The starting design is a 126-residue nanobody (VHH) directed at archaeal ribonuclease P protein component 4.

Target sequence: MRKKQKDWAKDMAFQRIERLFELADQEFETHPGRSNRYVWLARRIGMRYRVRIPQELKEKMCKHCHAYLVQGVTARTRLRGDYITTTCLACGEHIRRPY

Starting design: EVQLVESGGGLVQPGGSLRLSCAASGRGPPILAMAWYRQAPGKGRELVAGINSRGSTIYADSVKGRFTISRDNAKNTLYLQMNSLRPEDTAVYYCAADLFFYVRRLRNPRYEVDYWGQGTLVTVSS

This is the structural model for those sequences.
Amino acid sequence: MRKKQKDWAKDMAFQRIERLFELADQEFETHPGRSNRYVWLARRIGMRYRVRIPQELKEKMCKHCHAYLVQGVTARTRLRGDYITTTCLACGEHIRRPY
Amino acid sequence: EVQLVESGGGLVQPGGSLRLSCAASGRGPPILAMAWYRQAPGKGRELVAGINSRGSTIYADSVKGRFTISRDNAKNTLYLQMNSLRPEDTAVYYCAADLFFYVRRLRNPRYEVDYWGQGTLVTVSS
């Protein structure tokens, strides 16, 4: 019973996180500030319910300033040797991952 | 919720100086840009100056060289140093905060800024 209740709560939290990232994408062109608010809220929901945000979605959010990352607008990605470097243009921080 | 409180307005003679302050407080996403707007009697609200979290700035042409915007990112406090004040600078000055970092969007009068203060009156008169 309590294990199933926790699984439901985490499943509901995960669905809210996914929806917030969908809204962030939909509203970015006209209301980019709202996109930042949505991914910031998604991060807080993940922390509250101890739900891991999938790597695909985490790459759309700056881990430092929590801005919504859109390549060519709020983020720039370059290949440098064996690494891919993404720069958040809102705060200037870099994220590197192996190629 | 984010709240913005302006201070530093007042009456000053032409050629004088004033420094405006705006403190941002409350719970919310990181504020990535802040700005000063002003509204003179009978006119619309216009951008005076803007600054983002990385220090990039913009100024209205009418204030370039006379006004300086600055921000204490640690305190989310915004400043406007106004020198060589003229009677046409008379207006209510509003602090604004935005969740997006690209300050050039603030030049668009249809762009909706995320947060506004209540304003502080600056009167430049003999």

Both the complex structures and the binding effects judged from them are computed, not measured. Numbering runs sequentially along each chain and follows no antibody scheme.

In CDR3, binder L99 lies against target G33 and R37, its backbone hydrogen-bonded to N36. Binder F100 rests on target F28, P32 and T74, binder F101 on target T74, L89 and A90, and binder R105 on target P32. In CDR2, S53 and R54 hydrogen-bond to the target backbone at A90 and L89. In CDR1, P29 sits against target R37 and W40, while binder R27 lies near the like-charged target R44.

Each mutant is built on, and compared with, the template: the best design so far. All substitutions are in the binder.

## Mutant 1: G28F, E112L

Set against the template, the G28F/E112L mutant has far inferior predicted binding. Binder G28 originally grazes target W40, and binder E112 grazes target H31 and R34. The mutant has no reliable pose. Losing glycine's flexibility or an acid near an arginine could each be costly.

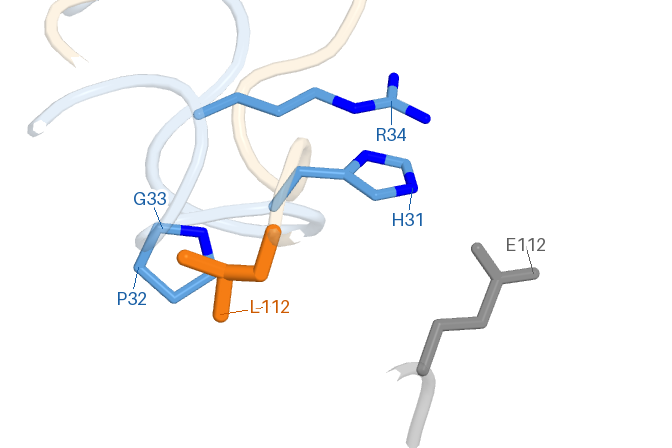
E112L laid onto the template's pose, with the old side chain gray, the new one orange and target H31, P32, G33 and R34 blue. Here and below, any dashes link polar atoms that lie close in one sampled model; the text follows the consensus of the predictions, so the two can differ.

## Mutant 2: R27D, L99I

R27D and L99I, applied together, yield a looser predicted binder. Binder D27 turns the like-charge pairing with target R44 into a salt bridge, and I99 keeps leucine's contacts. These apparently favorable contacts do not explain the decline.

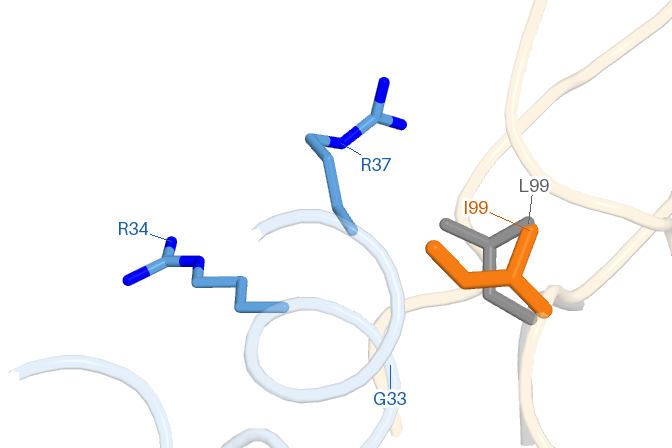
L99I beside target G33, R34 and R37.

## Mutant 3: P30F, S53M

P30F with S53M leaves predicted affinity about as is. Binder P30 only brushes target W40, C65 and H66, whereas the phenylalanine settles on C65. Binder M53 trades serine's hydrogen bond to target A90 for contact with C91. Gains and losses may cancel.

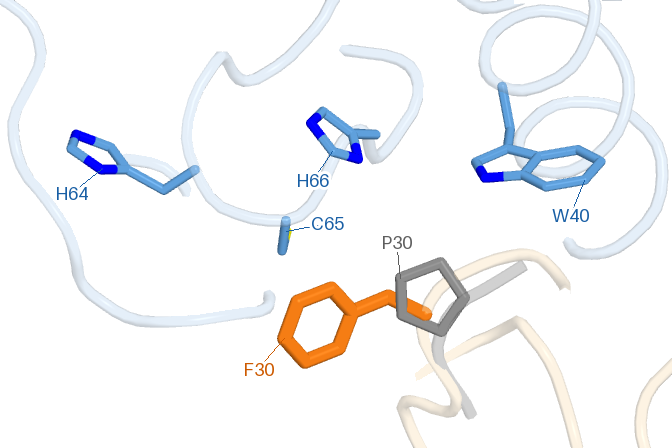
P30F beside target W40, H64, C65 and H66.

## Mutant 4: P29T, F100Y

Introduce P29T and F100Y, and the result is a steep decline in modelled binding. Both sites carry contacts in the template, proline with target R37 and W40, phenylalanine with target F28, P32 and T74. The mutant cannot be placed with confidence, and this pair alone does not show which substitution is responsible.

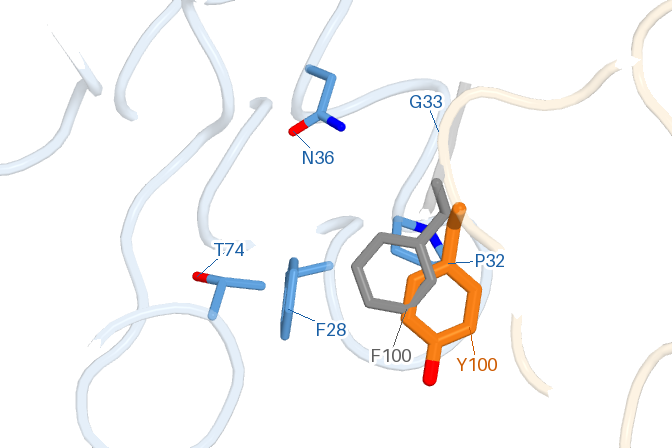
F100Y laid onto the template's pose, near target F28, P32 and T74.

## Mutant 5: S53T, F101L

S53T and F101L on the binder: predicted binding roughly flat. Binder T53 loses the hydrogen bond to target A90, and the smaller L101 keeps target L89 and A90 but gives up T74. Binder R54 sheds its packing and moves its hydrogen bond from target L89 to C91. New contacts may compensate, with binder Y102 meeting target V73 and binder R105 bonding to the backbone of target E29.

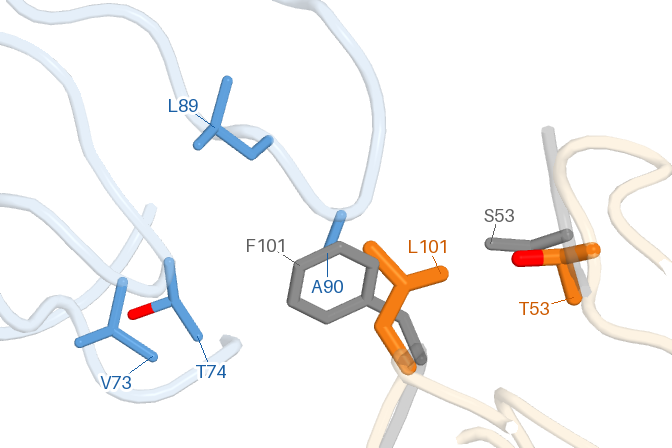
F101L and S53T beside target V73, T74, L89 and A90.

## Mutant 6: P30M

Engineered into the template, P30M roughly preserves computed binding. Methionine reaches target C65, as phenylalanine does, and binder L32 now leans on target A90. The added contacts bring no clear benefit, so the starting design remains the template.

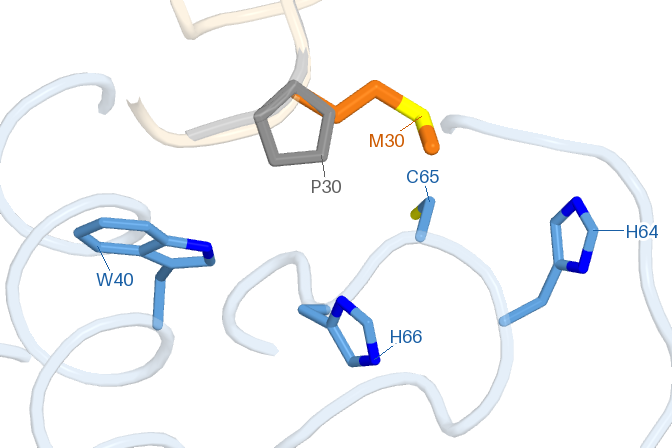
P30M beside target W40, H64, C65 and H66.

## Mutant 7: L32I

Compared with the template, L32I is predicted to bind far worse. Leucine makes only glancing contact with target N36, A67 and A90, yet its isomer leaves no dependable pose. Branching next to the backbone may disturb CDR1, though the contacts cannot establish this.

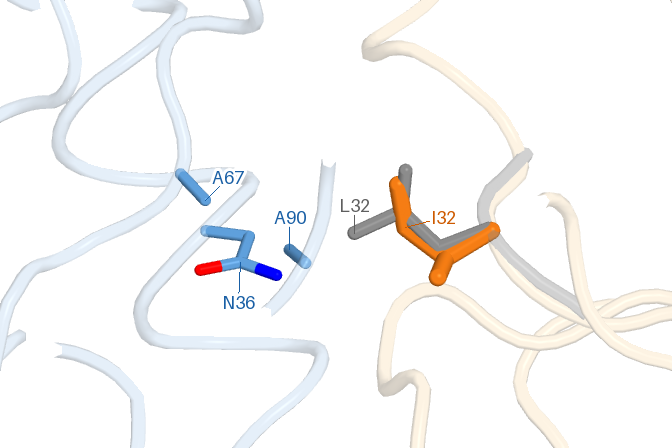
L32I beside target N36, A67 and A90.

## Mutant 8: F100Y, F101H

Applying F100Y and F101H yields a tighter predicted binder, which becomes the template. Binder Y100 retains target F28, P32 and T74, while binder H101 holds target T74 and A90 but lets go of L89. Binder R105 gains a hydrogen bond to the backbone of target E29, and binder S53 loses its bond to target A90.

More polar rings may suit this partly polar surface, but neither substitution can be credited alone. Since Y100 is tolerated here, P29T looks the likelier problem in mutant 4.

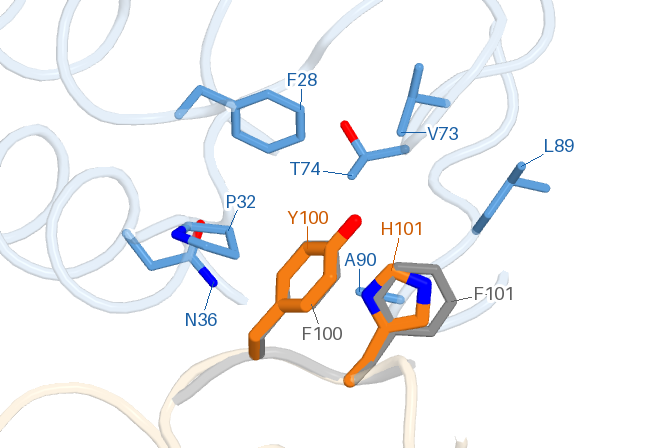
F100Y and F101H beside target F28, P32, T74, L89 and A90.

## Mutant 9: G28Y, H101W

Introducing G28Y and H101W brings a large drop in predicted binding. Binder Y28, for all its size, still only grazes target W40, and binder W101 exchanges target T74 for L89. Binder P30 gains contact with target W40, while binder Y115 loses a hydrogen bond to target R37. Extra bulk at either site may shift the loops unfavorably.

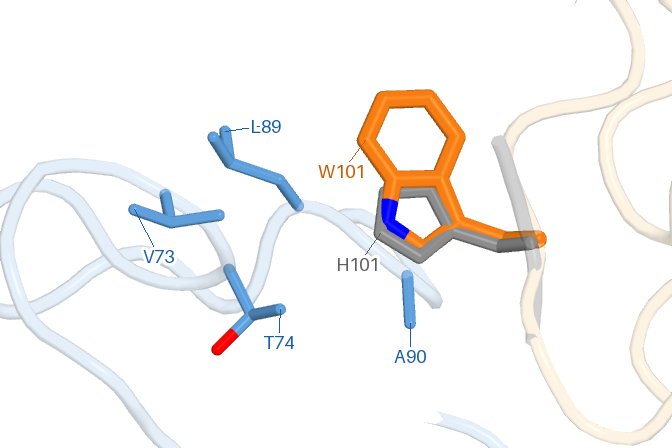
H101W beside target V73, T74, L89 and A90.

## Mutant 10: S53W

S53W on the binder: computed binding down. Serine lightly touches target A90, and tryptophan merely skims target C91. Its neighbor, binder R54, loses both its hydrogen bond to target L89 and its packing against A90, suggesting that the large ring displaces CDR2.

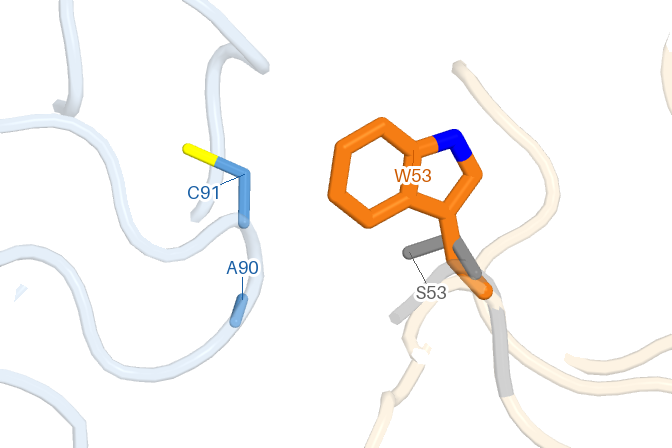
S53W beside target A90 and C91.

## Mutant 11: L32F, S53T

Built into the template, L32F and S53T tighten predicted binding, and both are carried forward. Where leucine hardly reached the target, binder F32 lies against target C65, A67 and A90. Binder T53 restores the hydrogen bond to the backbone of target A90, and binder P30 closes onto target W40. The ring plausibly fills out a nonpolar patch, although its contribution is not separated from threonine's.

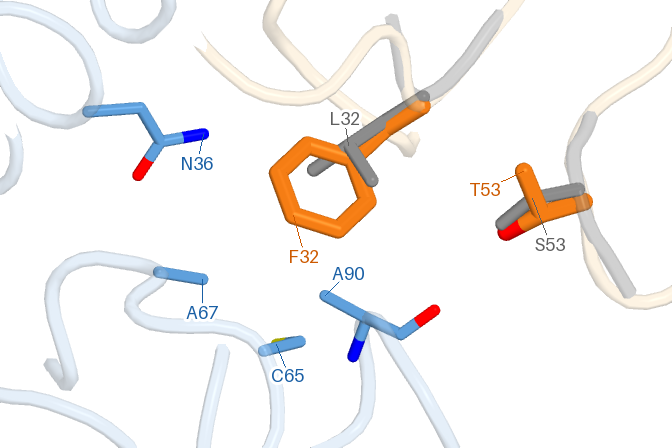
L32F and S53T beside target N36, C65, A67 and A90.

## Mutant 12: Y100R

Set against this template, Y100R is far inferior in modelled binding. Tyrosine covers target F28, P32 and T74, whereas arginine gives no trustworthy pose. A flexible, charged chain is probably a poor replacement for a ring that lies against phenylalanine and proline.

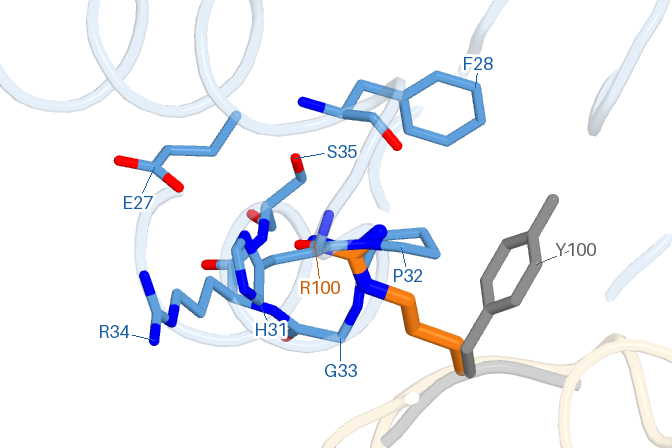
Y100R laid onto the template's pose, near target F28, H31, P32 and R34.

## Mutant 13: G28E, H101V

G28E and H101V together yield a much looser predicted binder. In this template, binder G28 grazes target W40 and binder H101 spans target T74, L89 and A90. No convincing complex emerges for the mutant. Valine may be too short, or CDR1 may need its glycine.

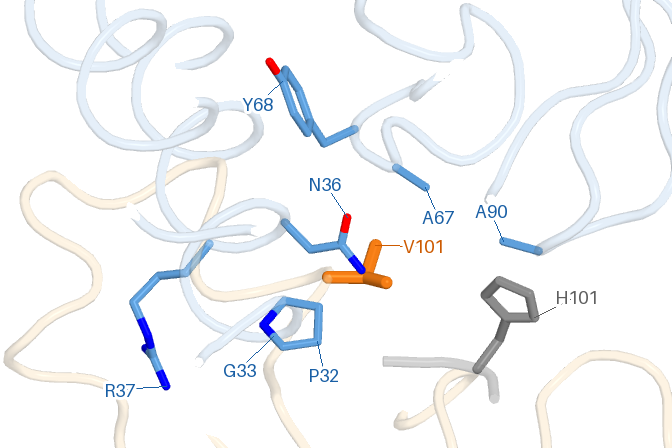
H101V laid onto the template's pose, with target N36, A67, Y68 and A90.

## Mutant 14: P30I

P30I improves predicted affinity and joins the template. The side chain moves from target W40 to C65. Farther off, binder E112 gains a hydrogen bond to target H31, while binder Y115 loses one to target R37. Phenylalanine and methionine also reach C65 on the starting design without a gain, so the benefit may depend on isoleucine's shape or on the substitutions adopted since.

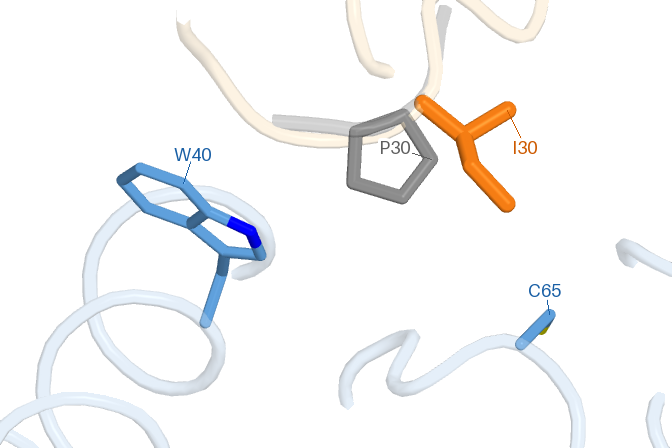
P30I beside target W40 and C65.

## Mutant 15: F32V

Introduce F32V and predicted binding falls sharply. Valine keeps target A90 but loses C65 and A67. Binder R54 loses its hold on target L89 and C91 and approaches the like-charged target R76, while binder H101 loses target A90. New contacts from binder I30 to target C91 and binder T53 to target A90 do not make up the difference. This single substitution supports the value of a large ring here.

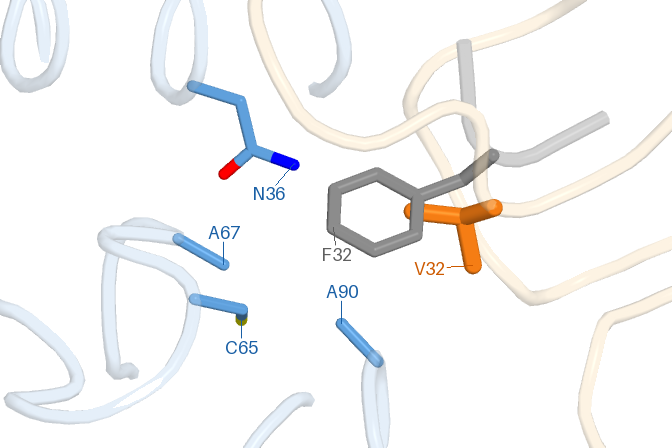
F32V beside target N36, C65, A67 and A90.

## Mutant 16: D114G

D114G on the binder: modelled binding far down. Aspartate only brushes target G33 and R34, yet with glycine the pose becomes uncertain. Direct contacts explain little. The acid may complement the nearby target arginines or help hold CDR3 in shape.

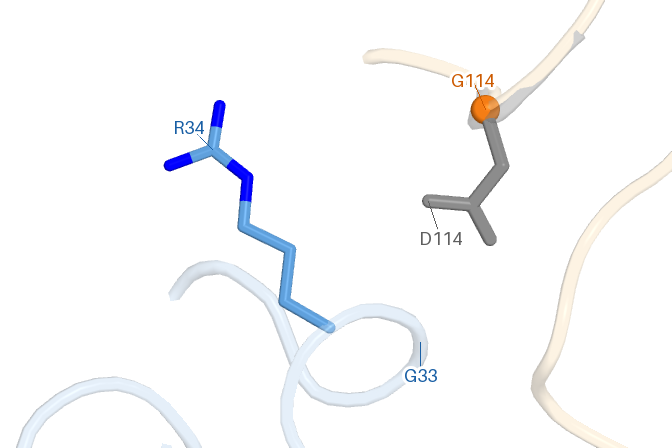
D114G laid onto the template's pose, near target G33 and R34.

## Mutant 17: I30P, H101Y

Engineered into the template, I30P and H101Y loosen predicted binding. Binder Y101 keeps histidine's contacts and adds a hydrogen bond to the backbone of target V73. Proline returns from target C65 to W40, and binder E112 loses its hold on target H31. This mirrors mutant 14, so the reversion is the likelier cause, and tyrosine's own effect is unresolved.

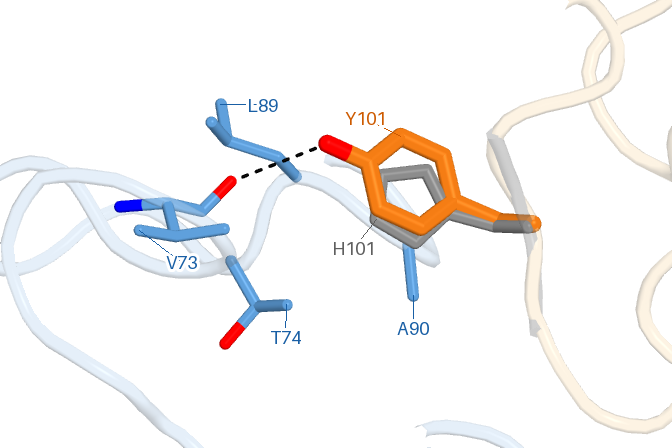
H101Y beside target V73, T74, L89 and A90.

## Mutant 18: P29M, D114T

P29M with D114T greatly weakens computed binding. The template's proline rests on target R37 and W40, and its aspartate skims target G33 and R34. The mutant has no reliable placement. Either loss could matter, in line with mutants 4 and 16.

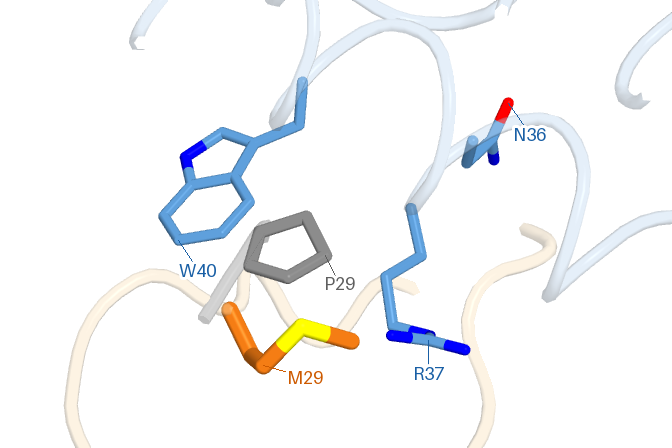
P29M laid onto the template's pose, near target N36, R37 and W40.

## The resulting design

The best design is mutant 14, which carries P30I, L32F, S53T, F100Y and F101H. Its interface is modelled with confidence, and it is predicted to bind far better than the start.

Final sequence: EVQLVESGGGLVQPGGSLRLSCAASGRGPIIFAMAWYRQAPGKGRELVAGINTRGSTIYADSVKGRFTISRDNAKNTLYLQMNSLRPEDTAVYYCAADLYHYVRRLRNPRYEVDYWGQGTLVTVSS

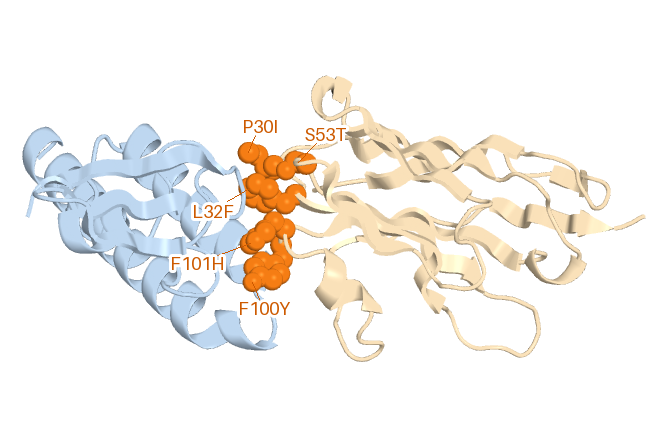
The whole final complex, with the target pale blue, the binder pale orange and the side chains that differ from the start as orange spheres.

## What the target wants

The predictions favor rings at three binder positions. F32 covers target C65, A67 and A90, and the β-branched isoleucine and valine both fare badly there. Y100 covers target F28, P32 and T74, where arginine is strongly disfavored. H101 spans target T74, L89 and A90 and is favored as a pair with Y100, though leucine is tolerated in one double mutant.

Around these, the models favor isoleucine at binder position 30, against target C65, and a small residue at binder position 53, where tryptophan appears to pull R54 off the backbone of target L89. Binder L99, R105, Y111 and E112 complete the interface along target E29 to R37, with E112 forming a salt bridge to target R34.

Binder G28, P29 and D114 are best kept. Every mutant that alters one is predicted to bind far worse, although only D114 is changed on its own. Sparse contact does not make a position safe to change, and an added salt bridge or hydrogen bond does not guarantee better predicted binding.